User: The target is the Ragulator complex protein LAMTOR2 homolog from Trichinellida.

Target sequence: MIRPTVLNSILCQANAEGVTGTLLMNREGMVLCHAGCDESRAEAIAAIASNIWCSYEKSGQETFRDDKLKWFFLEGSEGRIAICKVATLLLCMVANDTVEIGMLRSKLHAVKHCLEPSLTHILPR

Starting nanobody, numbered sequentially along the chain: QLQLVESGGGLVQAGGSMRLSCAASRNIAYVLVGWHRQAPGKQRELVAKIVVGRIRYADSVKGRFTISRDNTKNTVYLQMNSLKVEDTAVYYCAANDVLAEKEYWGQGTQVTVSS

Structure prediction before any mutation:
């Protein structure tokens, strides 16, 4: 059972060493919890992340026989974004250019592993 | 680096319409773009903002103003209808690259609504 303060603490711990935002959101991009950024920036990141995820999820379903998108990583010259599903939600991390994509993947995986058992029981489909 | 150039301002009668344009120097598909305005003697205020199809308006302009984006032209528009004298201000385009955490502003364009 996860309390809101524990959820926020988990997200805050992920915001270290160049990670500038960690967000949990629904598929429509509504922010449920965030750390490392203010609310306005969190809303913008969530809009971007949900748009990216849903677009690529549709493309995968149309191109491959019901393969499901598991992870999305984008490395740009000025920043990185990583997205994955946790239960029925989306988990997103953004980082500056000091964070290698492999490290960001490891951080995202760790947070997903920590959250998923609790979120599966609390947020039914 | 991102440069923004506003255009389309001028004089219009109350009840009239006007469209502002904000041309960006590079692709803005994943950039938060907003219109702000500053009336004489007042603080600059947000009018409307758009990112990836998410739109928000200030209460004072809801139903009268429409923000839109043409990504093929790297341009954001503000369609202003049912203009009031209170809408008189310098209108500024602002862009926020949320991944790079950088903010950019245009030079502004004057909108004057006469009674």
């Amino acid at each position: 059972m996860i309390r809101p303060t524990v959820l926020n603490s988990i997200l805050c711990q992920a915001n270290a060493e160049g990670v500038t935002g960690t967000l949990l959101m629904n598929r429509e991009g509504m922010v449920l919890c965030h750390a490392g950024c203010d609310e306005s920036r969190a809303e913008a990141i969530a809009a971007i992340a949900s748009n990216i995820w849903c677009s690529y999820e549709k493309s995968g379903q149309e191109t491959f026989r019901d393969d499901k998108l598991k992870w999305f990583f984008l490395e740009g010259s000025e920043g990185r974004i990583a997205i994955c599903k946790v239960a029925t939600l989306l988990l997103c991390m953004v980082a500056n250019d000091t964070v290698e994509i492999g490290m960001l993947r490891s951080k995202l995986h760790a947070v997903k592993h920590c959250l998923e058992p609790s979120l599966t029981h609390i947020l039914p489909r | 680096q991102l440069q923004l150039v506003e255009s389309g301002g001028g004089l219009v009668q109350a009840g009239g319409s006007m469209r502002l344009s904000c041309a960006a120097s590079r692709n803005i598909a994943y950039v938060l773009v907003g219109w702000h305005r500053q009336a004489p003697g007042k603080q600059r205020e947000l009018v409307a903002k758009i990112v990836v199809g998410r739109i928000r308006y200030a209460d004072s302009v809801k139903g009268r103003f429409t923000i839109s984006r043409d990504n093929t032209k790297n341009t954001v528009y503000l369609q202003m209808n049912s203009l009031k004298v209170e809408d008189t201000a310098v209108y500024y385009c602002a862009a926020n690259d949320v991944l790079a955490e950088k903010e950019y502003w245009g030079q502004g364009t004057q909108v004057t609504v006469s009674s």

Model: All structures and binding changes here are computed predictions, not laboratory measurements.

User: True or false: swapping the nanobody's Leu32→Val and Arg54→Gln changes binding very little.

Model: False; predicted binding deteriorates, so the starting design remains the incumbent. In CDR2, Arg54 hydrogen-bonds to the backbone of target Glu28 and Gly29 and rests against target Ala47, while Leu32 in CDR1 only grazes target Ala44. Glutamine may lack arginine's reach, but the variant has no reliable pose to confirm that.

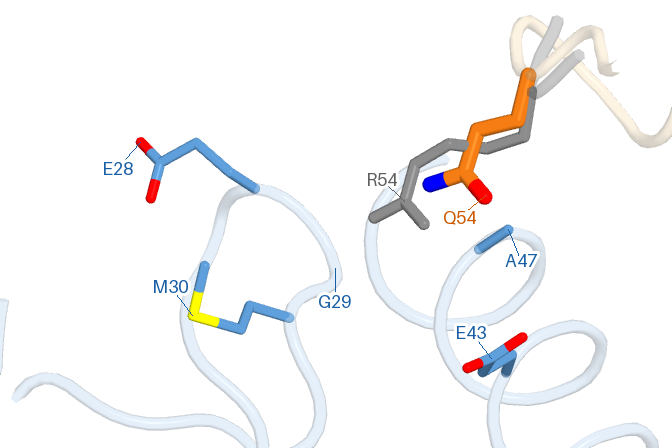
Arg54→Gln near target Glu28, Gly29 and Ala47, with the old side chain gray, the new one orange and target residues blue. Only one of the repeated predictions is pictured each time, with dashes for its possible hydrogen bonds; some don't hold up in repeat predictions, and the text doesn't count them.

User: Are Val52→Trp, Val98→Glu and Ala100→Tyr together expected to enhance or reduce affinity?

Model: They are expected to reduce it, and the binder's placement becomes uncertain. Val52 touches target Asn51. In CDR3, Ala100 meets target Glu78, and Val98 nestles against target Arg41, Ala44 and Ile45. Added bulk or charge may fit poorly where these small side chains sit.

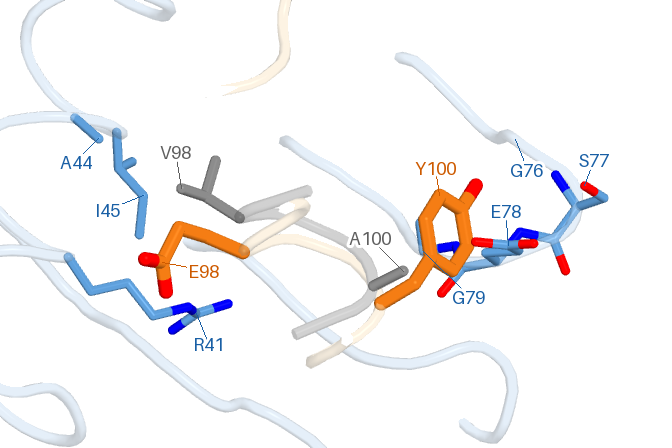
Val98→Glu and Ala100→Tyr, overlaid on the earlier pose, near target Arg41, Ala44, Ile45 and Glu78.

User: Tell me whether Ala29→Gln with Glu101→Asp improves affinity.

Model: Yes, predicted affinity improves, and both swaps carry forward. In CDR3, Asp101 keeps glutamate's packing and salt bridge with target Arg41, while position 29 in CDR1 makes no lasting contact either way. The contacts do not explain the gain.

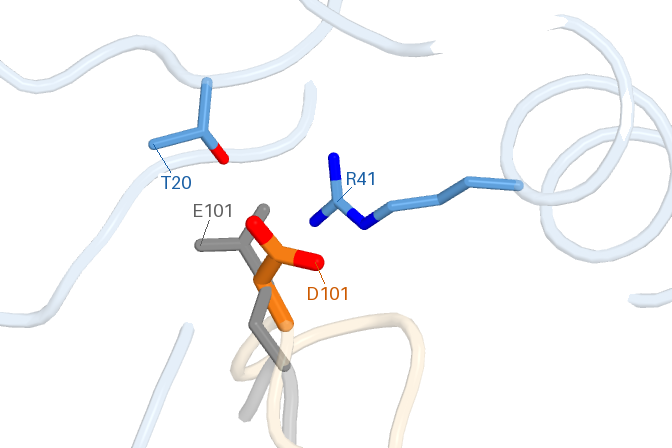
Glu101→Asp beside target Thr20 and Arg41.

User: I need a binder at least as good as the incumbent. Does the Lys49→Tyr, Arg54→Ser and Leu99→Phe variant clear that bar?

Model: No, it is predicted to fall far short, with no dependable pose. Lys49 in CDR2 only brushes target Ser40, but Arg54 bonds to the backbone of target Glu28, and Leu99 in CDR3 lies against target Ile81. Serine may be too short for that bond, and phenylalanine too broad to replace leucine.

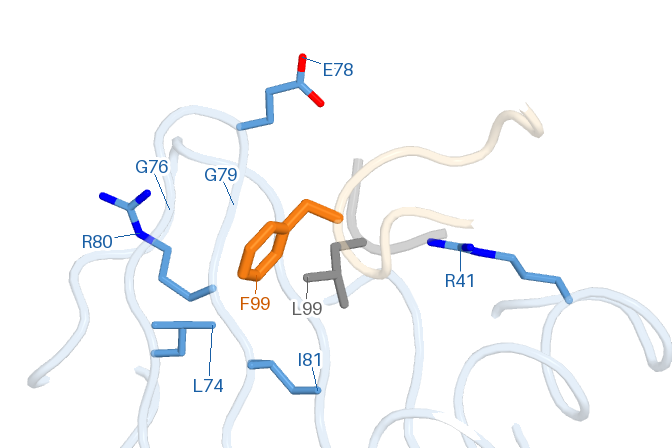
Leu99→Phe among target Leu74, Gly79, Arg80 and Ile81.

User: Could Lys49→Asn, Leu99→Ile and Asp101→Tyr give a tighter hold?

Model: Yes, the modelled hold is much tighter, making this the incumbent. Where leucine met target Ile81, Ile99 meets target Gly79, Arg80, Ile81 and Val94, suggesting that its branching suits this partly hydrophobic patch. That may outweigh the losses: Tyr101 touches target Arg41 without a salt bridge, Asn49 leaves target Ser40, and Arg54 loses its backbone bond. No swap is isolated, however.

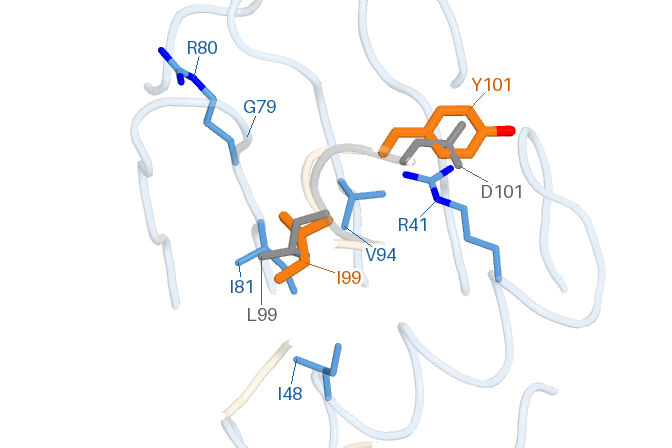
Leu99→Ile and Asp101→Tyr with target Arg41, Gly79, Arg80, Ile81 and Val94.

User: True or false: Val31→Phe, Ile99→Leu and Tyr101→Gly leave binding close to the incumbent's.

Model: False; predicted binding deteriorates sharply. Leu99 gains a backbone hydrogen bond to target Arg41 but loses target Gly79 and Arg80, and Gly101 scarcely reaches target Arg41. Position 31 in CDR1 stays off the target, so lost CDR3 packing is the likelier cause.

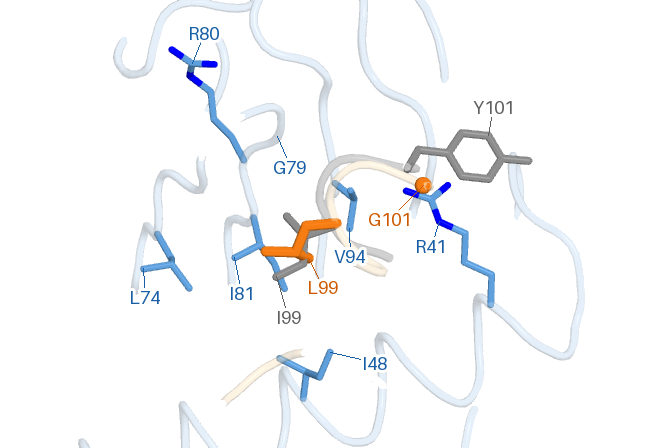
Ile99→Leu and Tyr101→Gly with target Arg41, Ile81 and Val94.

User: Should Tyr30→Arg with Tyr104→Asn enhance or reduce affinity?

Model: The pair is expected to reduce it greatly, leaving no trustworthy pose. Tyr30 in CDR1 covers target Ile48 and Ile52, a hydrophobic helix surface that probably suits a ring better than a charge. Tyr104 in CDR3 only skims target Glu78, though its loss may also count.

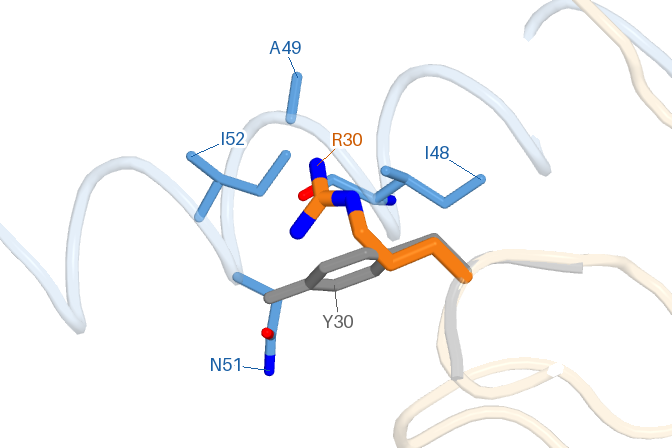
Tyr30→Arg, overlaid on the earlier pose, near target Ile48 and Ile52.

User: Do Ile99→Leu, Ala100→Leu and Tyr101→Arg improve affinity?

Model: No, predicted affinity drops. Leu99 picks up target Ile45 but again loses target Gly79 and Arg80. Leu100 still meets target Glu78, while Val52 slips off target Ala47. Arg101 lies against target Thr20 and Arg41, where like charges may repel.

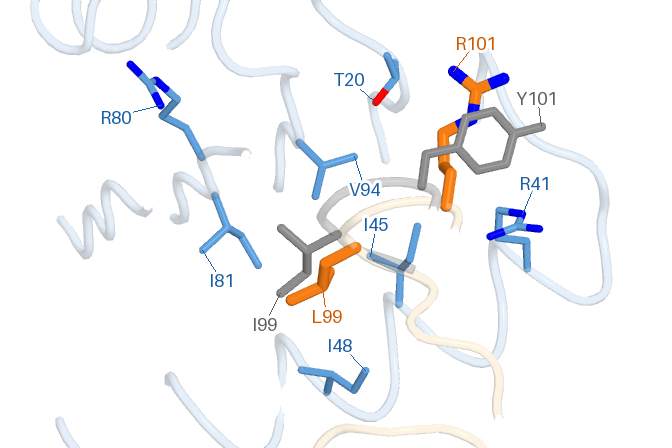
Ile99→Leu and Tyr101→Arg with target Thr20, Arg41, Ile45, Ile81 and Val94.

User: Is the Tyr30→Val, Ile99→Tyr and Tyr104→Arg variant at least as good as the incumbent?

Model: No, it falls far short in the prediction and cannot be placed reliably. Valine probably covers less of target Ile48 and Ile52 than Tyr30 does, and tyrosine may overfill Ile99's niche by target Ile81 and Val94. What Arg104 does near target Glu78 is unknown.

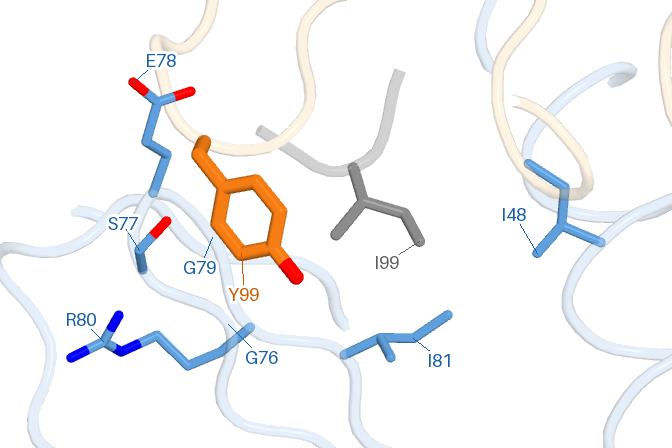
Ile99→Tyr, overlaid on the earlier pose, near target Gly79, Arg80 and Ile81.

User: Could Tyr30→Phe, Arg54→Ile and Val98→Tyr tighten the hold?

Model: No, the predicted hold is much looser and the pose unresolved. Phenylalanine preserves the ring at position 30, and the incumbent's Arg54 only brushes target Glu43 and Ala44. One suspect is therefore Tyr98, which may crowd the target helix at Arg41, Ala44 and Ile45, where valine fits.

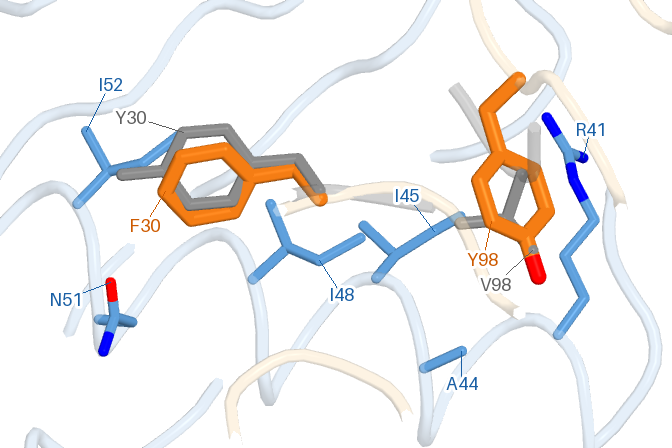
Val98→Tyr and Tyr30→Phe, overlaid on the earlier pose, near target Arg41, Ala44, Ile48 and Ile52.

User: True or false: Val31→Phe, Gly53→Thr and Tyr101→Glu make little difference to binding.

Model: False; predicted binding improves, and all three swaps join the incumbent. Glu101 restores the salt bridge with target Arg41, a plausible contributor, while positions 31 and 53, the latter in CDR2, still make no steady contact. Arg54 regains its bonds to the backbone of target Glu28 and Gly29, and Ile99's backbone bonds to target Arg41, although Val98 loses packing against target Arg41 and Ile45.

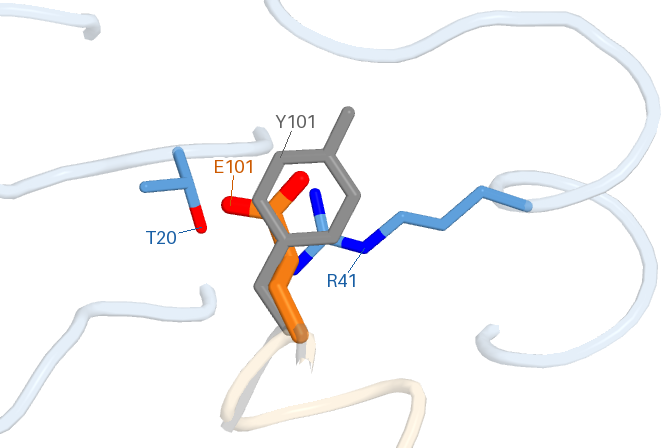
Tyr101→Glu beside target Thr20 and Arg41.

User: Is Arg56→Ser with Lys102→Ser expected to be affinity-enhancing or affinity-reducing?

Model: It is expected to be strongly reducing, with no settled pose. Arg56 in CDR2 forms a salt bridge with target Glu43, as Lys102 in CDR3 does with target Glu78. Short, neutral serines can replace neither, though the two losses need not matter equally.

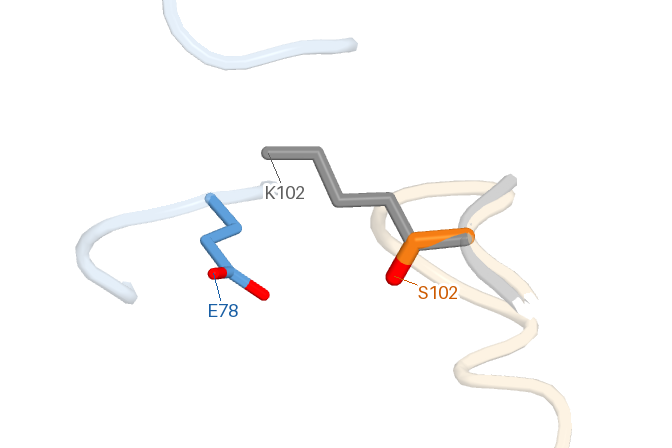
Lys102→Ser, overlaid on the earlier pose, near target Glu78.

User: Tell me whether Tyr30→Leu, Ile99→Arg and Glu101→Gln improve affinity.

Model: No, predicted affinity drops steeply, and no clear pose emerges. Arg99 would bring charge to the hydrophobic target residues Ile81 and Val94, Gln101 cannot form a salt bridge with target Arg41, and Leu30 removes the ring from target Ile48 and Ile52. Any of these could contribute.

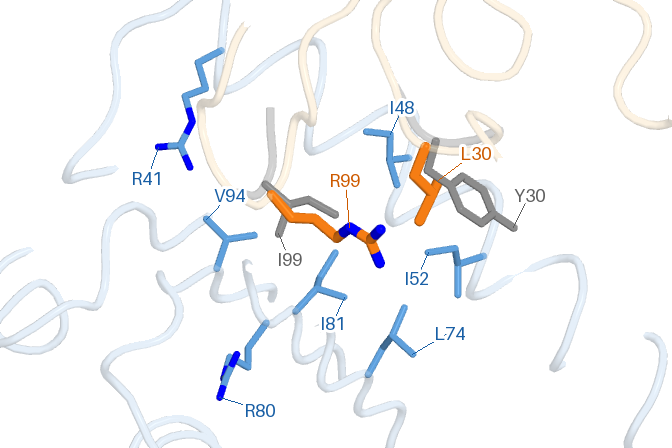
Ile99→Arg and Tyr30→Leu, overlaid on the earlier pose, near target Ile48, Ile52, Ile81 and Val94.

User: I need to match the incumbent or beat it. Does the Phe31→Leu, Asn49→Lys and Arg56→Lys variant qualify?

Model: Yes, it is predicted to roughly match, though the incumbent stays. Lys56 loses the bridge to target Glu43, Lys49 grazes target Ser40, and Leu31 remains out of contact. Tyr104 loses a hydrogen bond to target Glu78, while Tyr30 gains one to target Asn51 and Arg54 settles against target Gly29. Arg56's bridge thus seems dispensable, at least with these adjustments.

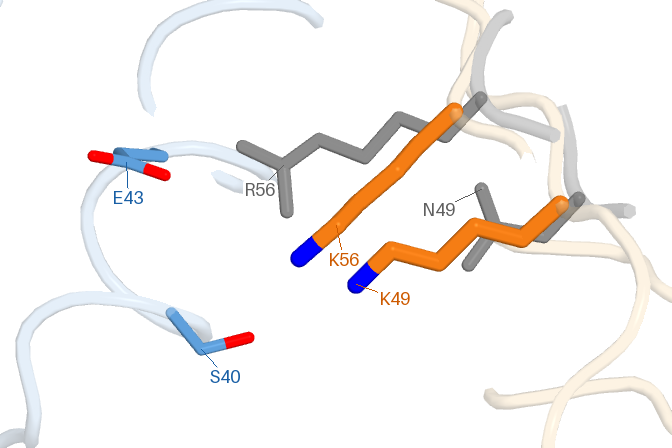
Arg56→Lys and Asn49→Lys near target Ser40 and Glu43.

User: Could Arg26→Asn with Ile99→Tyr give a firmer hold?

Model: No, the computed hold is far looser, and the binder's position is uncertain. Asparagine gives up the salt bridge between Arg26 in CDR1 and target Glu78. Tyrosine again may be too large for Ile99's place against target Gly79, Arg80, Ile81 and Val94.

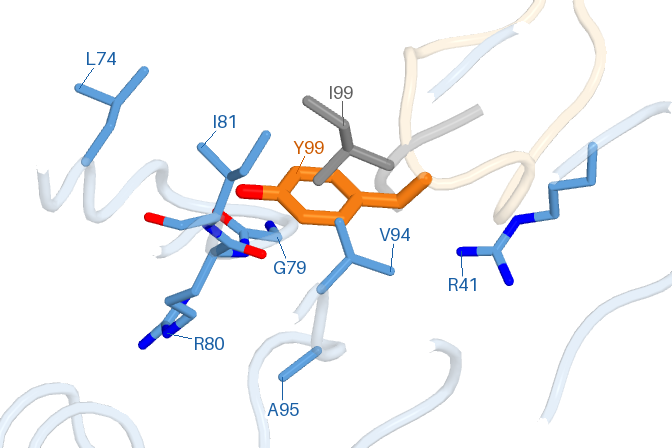
Ile99→Tyr, overlaid on the earlier pose, among target Gly79, Arg80, Ile81 and Val94.

User: True or false: Val98→Ile with Lys102→His hardly changes binding.

Model: False; predicted binding deteriorates. Ile98 keeps valine's backbone bond to target Arg41 and contact with target Ala44, and adds target Ile48. The mostly neutral His102 loses lysine's salt bridge and barely reaches target Glu78, and Tyr104's bond to that residue goes too. These losses seem the likelier cause, even though the binder's Asp97 no longer sits near that like charge.

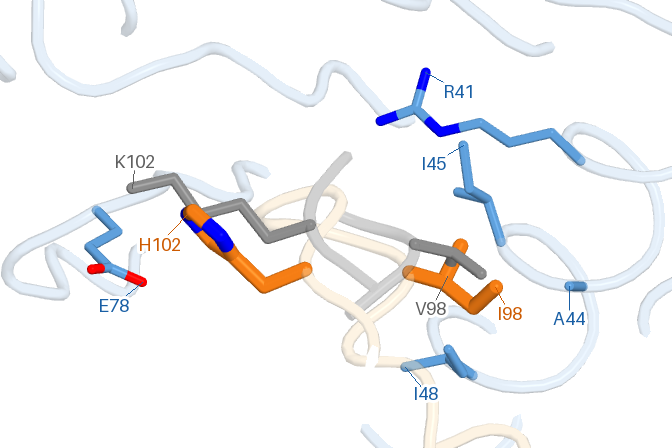
Val98→Ile and Lys102→His with target Arg41, Ala44, Ile48 and Glu78.

User: Would Tyr30→Ile with Glu101→Asp enhance or reduce affinity?

Model: The pair is expected to reduce it. Ile30 keeps target Ile48 but loses target Ile52. Asp101 retains the bridge to target Arg41, and Val98 regains target Ile45, so the smaller reach at position 30 is the more plausible cost.

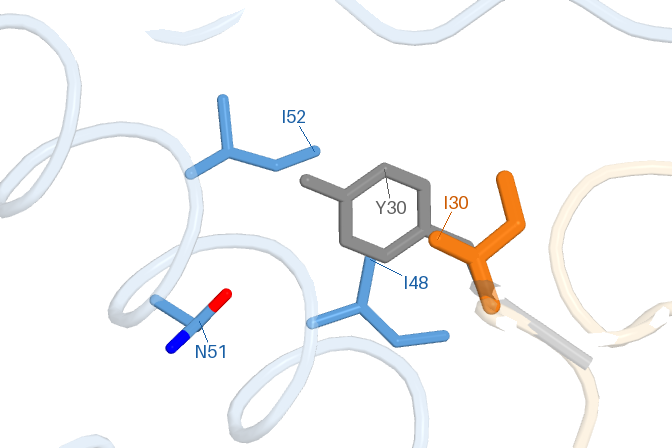
Tyr30→Ile beside target Ile48, Asn51 and Ile52.

User: Do Phe31→His, Asn49→Lys and Val52→Arg improve affinity?

Model: No, predicted affinity drops greatly. Arg52 keeps valine's contacts with target Ile48 and Asn51 and adds a hydrogen bond to the latter. His31 stays off the target, Lys49 brushes target Ser40, Val98 gains target Ile45, and Tyr104 loses its bond to target Glu78. Charge beside target Ile48 may be costly, but the contacts do not explain so large a drop.

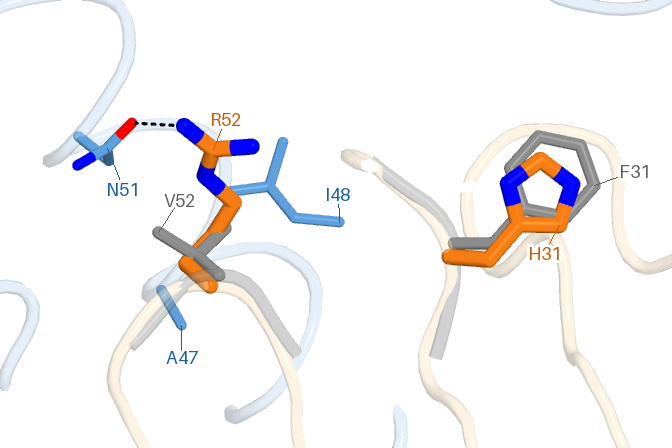
Val52→Arg and Phe31→His with target Ala47, Ile48 and Asn51.

User: Which design comes out best overall?

Model: The variant carrying Ala29→Gln, Val31→Phe, Lys49→Asn, Gly53→Thr and Leu99→Ile, with position 101 back at glutamate. It is predicted to bind far better than the start, and its interface is modelled with confidence.

Its sequence: QLQLVESGGGLVQAGGSMRLSCAASRNIQYFLVGWHRQAPGKQRELVANIVVTRIRYADSVKGRFTISRDNTKNTVYLQMNSLKVEDTAVYYCAANDVIAEKEYWGQGTQVTVSS

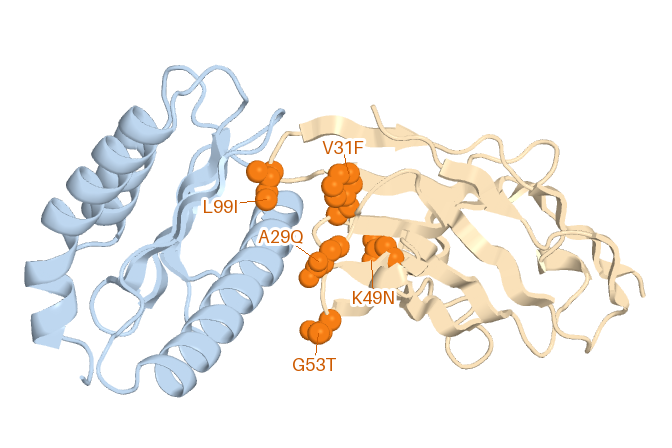
The whole final complex, with the target pale blue, the binder pale orange and side chains that differ from the start as orange spheres.

User: What does this target want from a binder?

Model: The predictions favor a closely fitted hydrophobic center flanked by complementary charges, though the swaps come in groups, so individual preferences are inferences. The center calls for isoleucine at binder position 99 against target Gly79, Arg80, Ile81 and Val94, and tyrosine at 30 across target Ile48 and Ile52. Compact valines at 51, 52 and 98 line the target helix.

Around that center, they favor an acidic residue at binder position 101 for target Arg41, and Lys102, Arg26 and Tyr104 around target Glu78. Arg54 reaches the backbone of target Glu28 and Gly29, while Arg56's bridge to target Glu43 looks more negotiable.

They disfavor variants with aromatic or charged side chains at binder positions 98 and 99, no ring at 30, bulky residues at 52, or no positive charge at 102.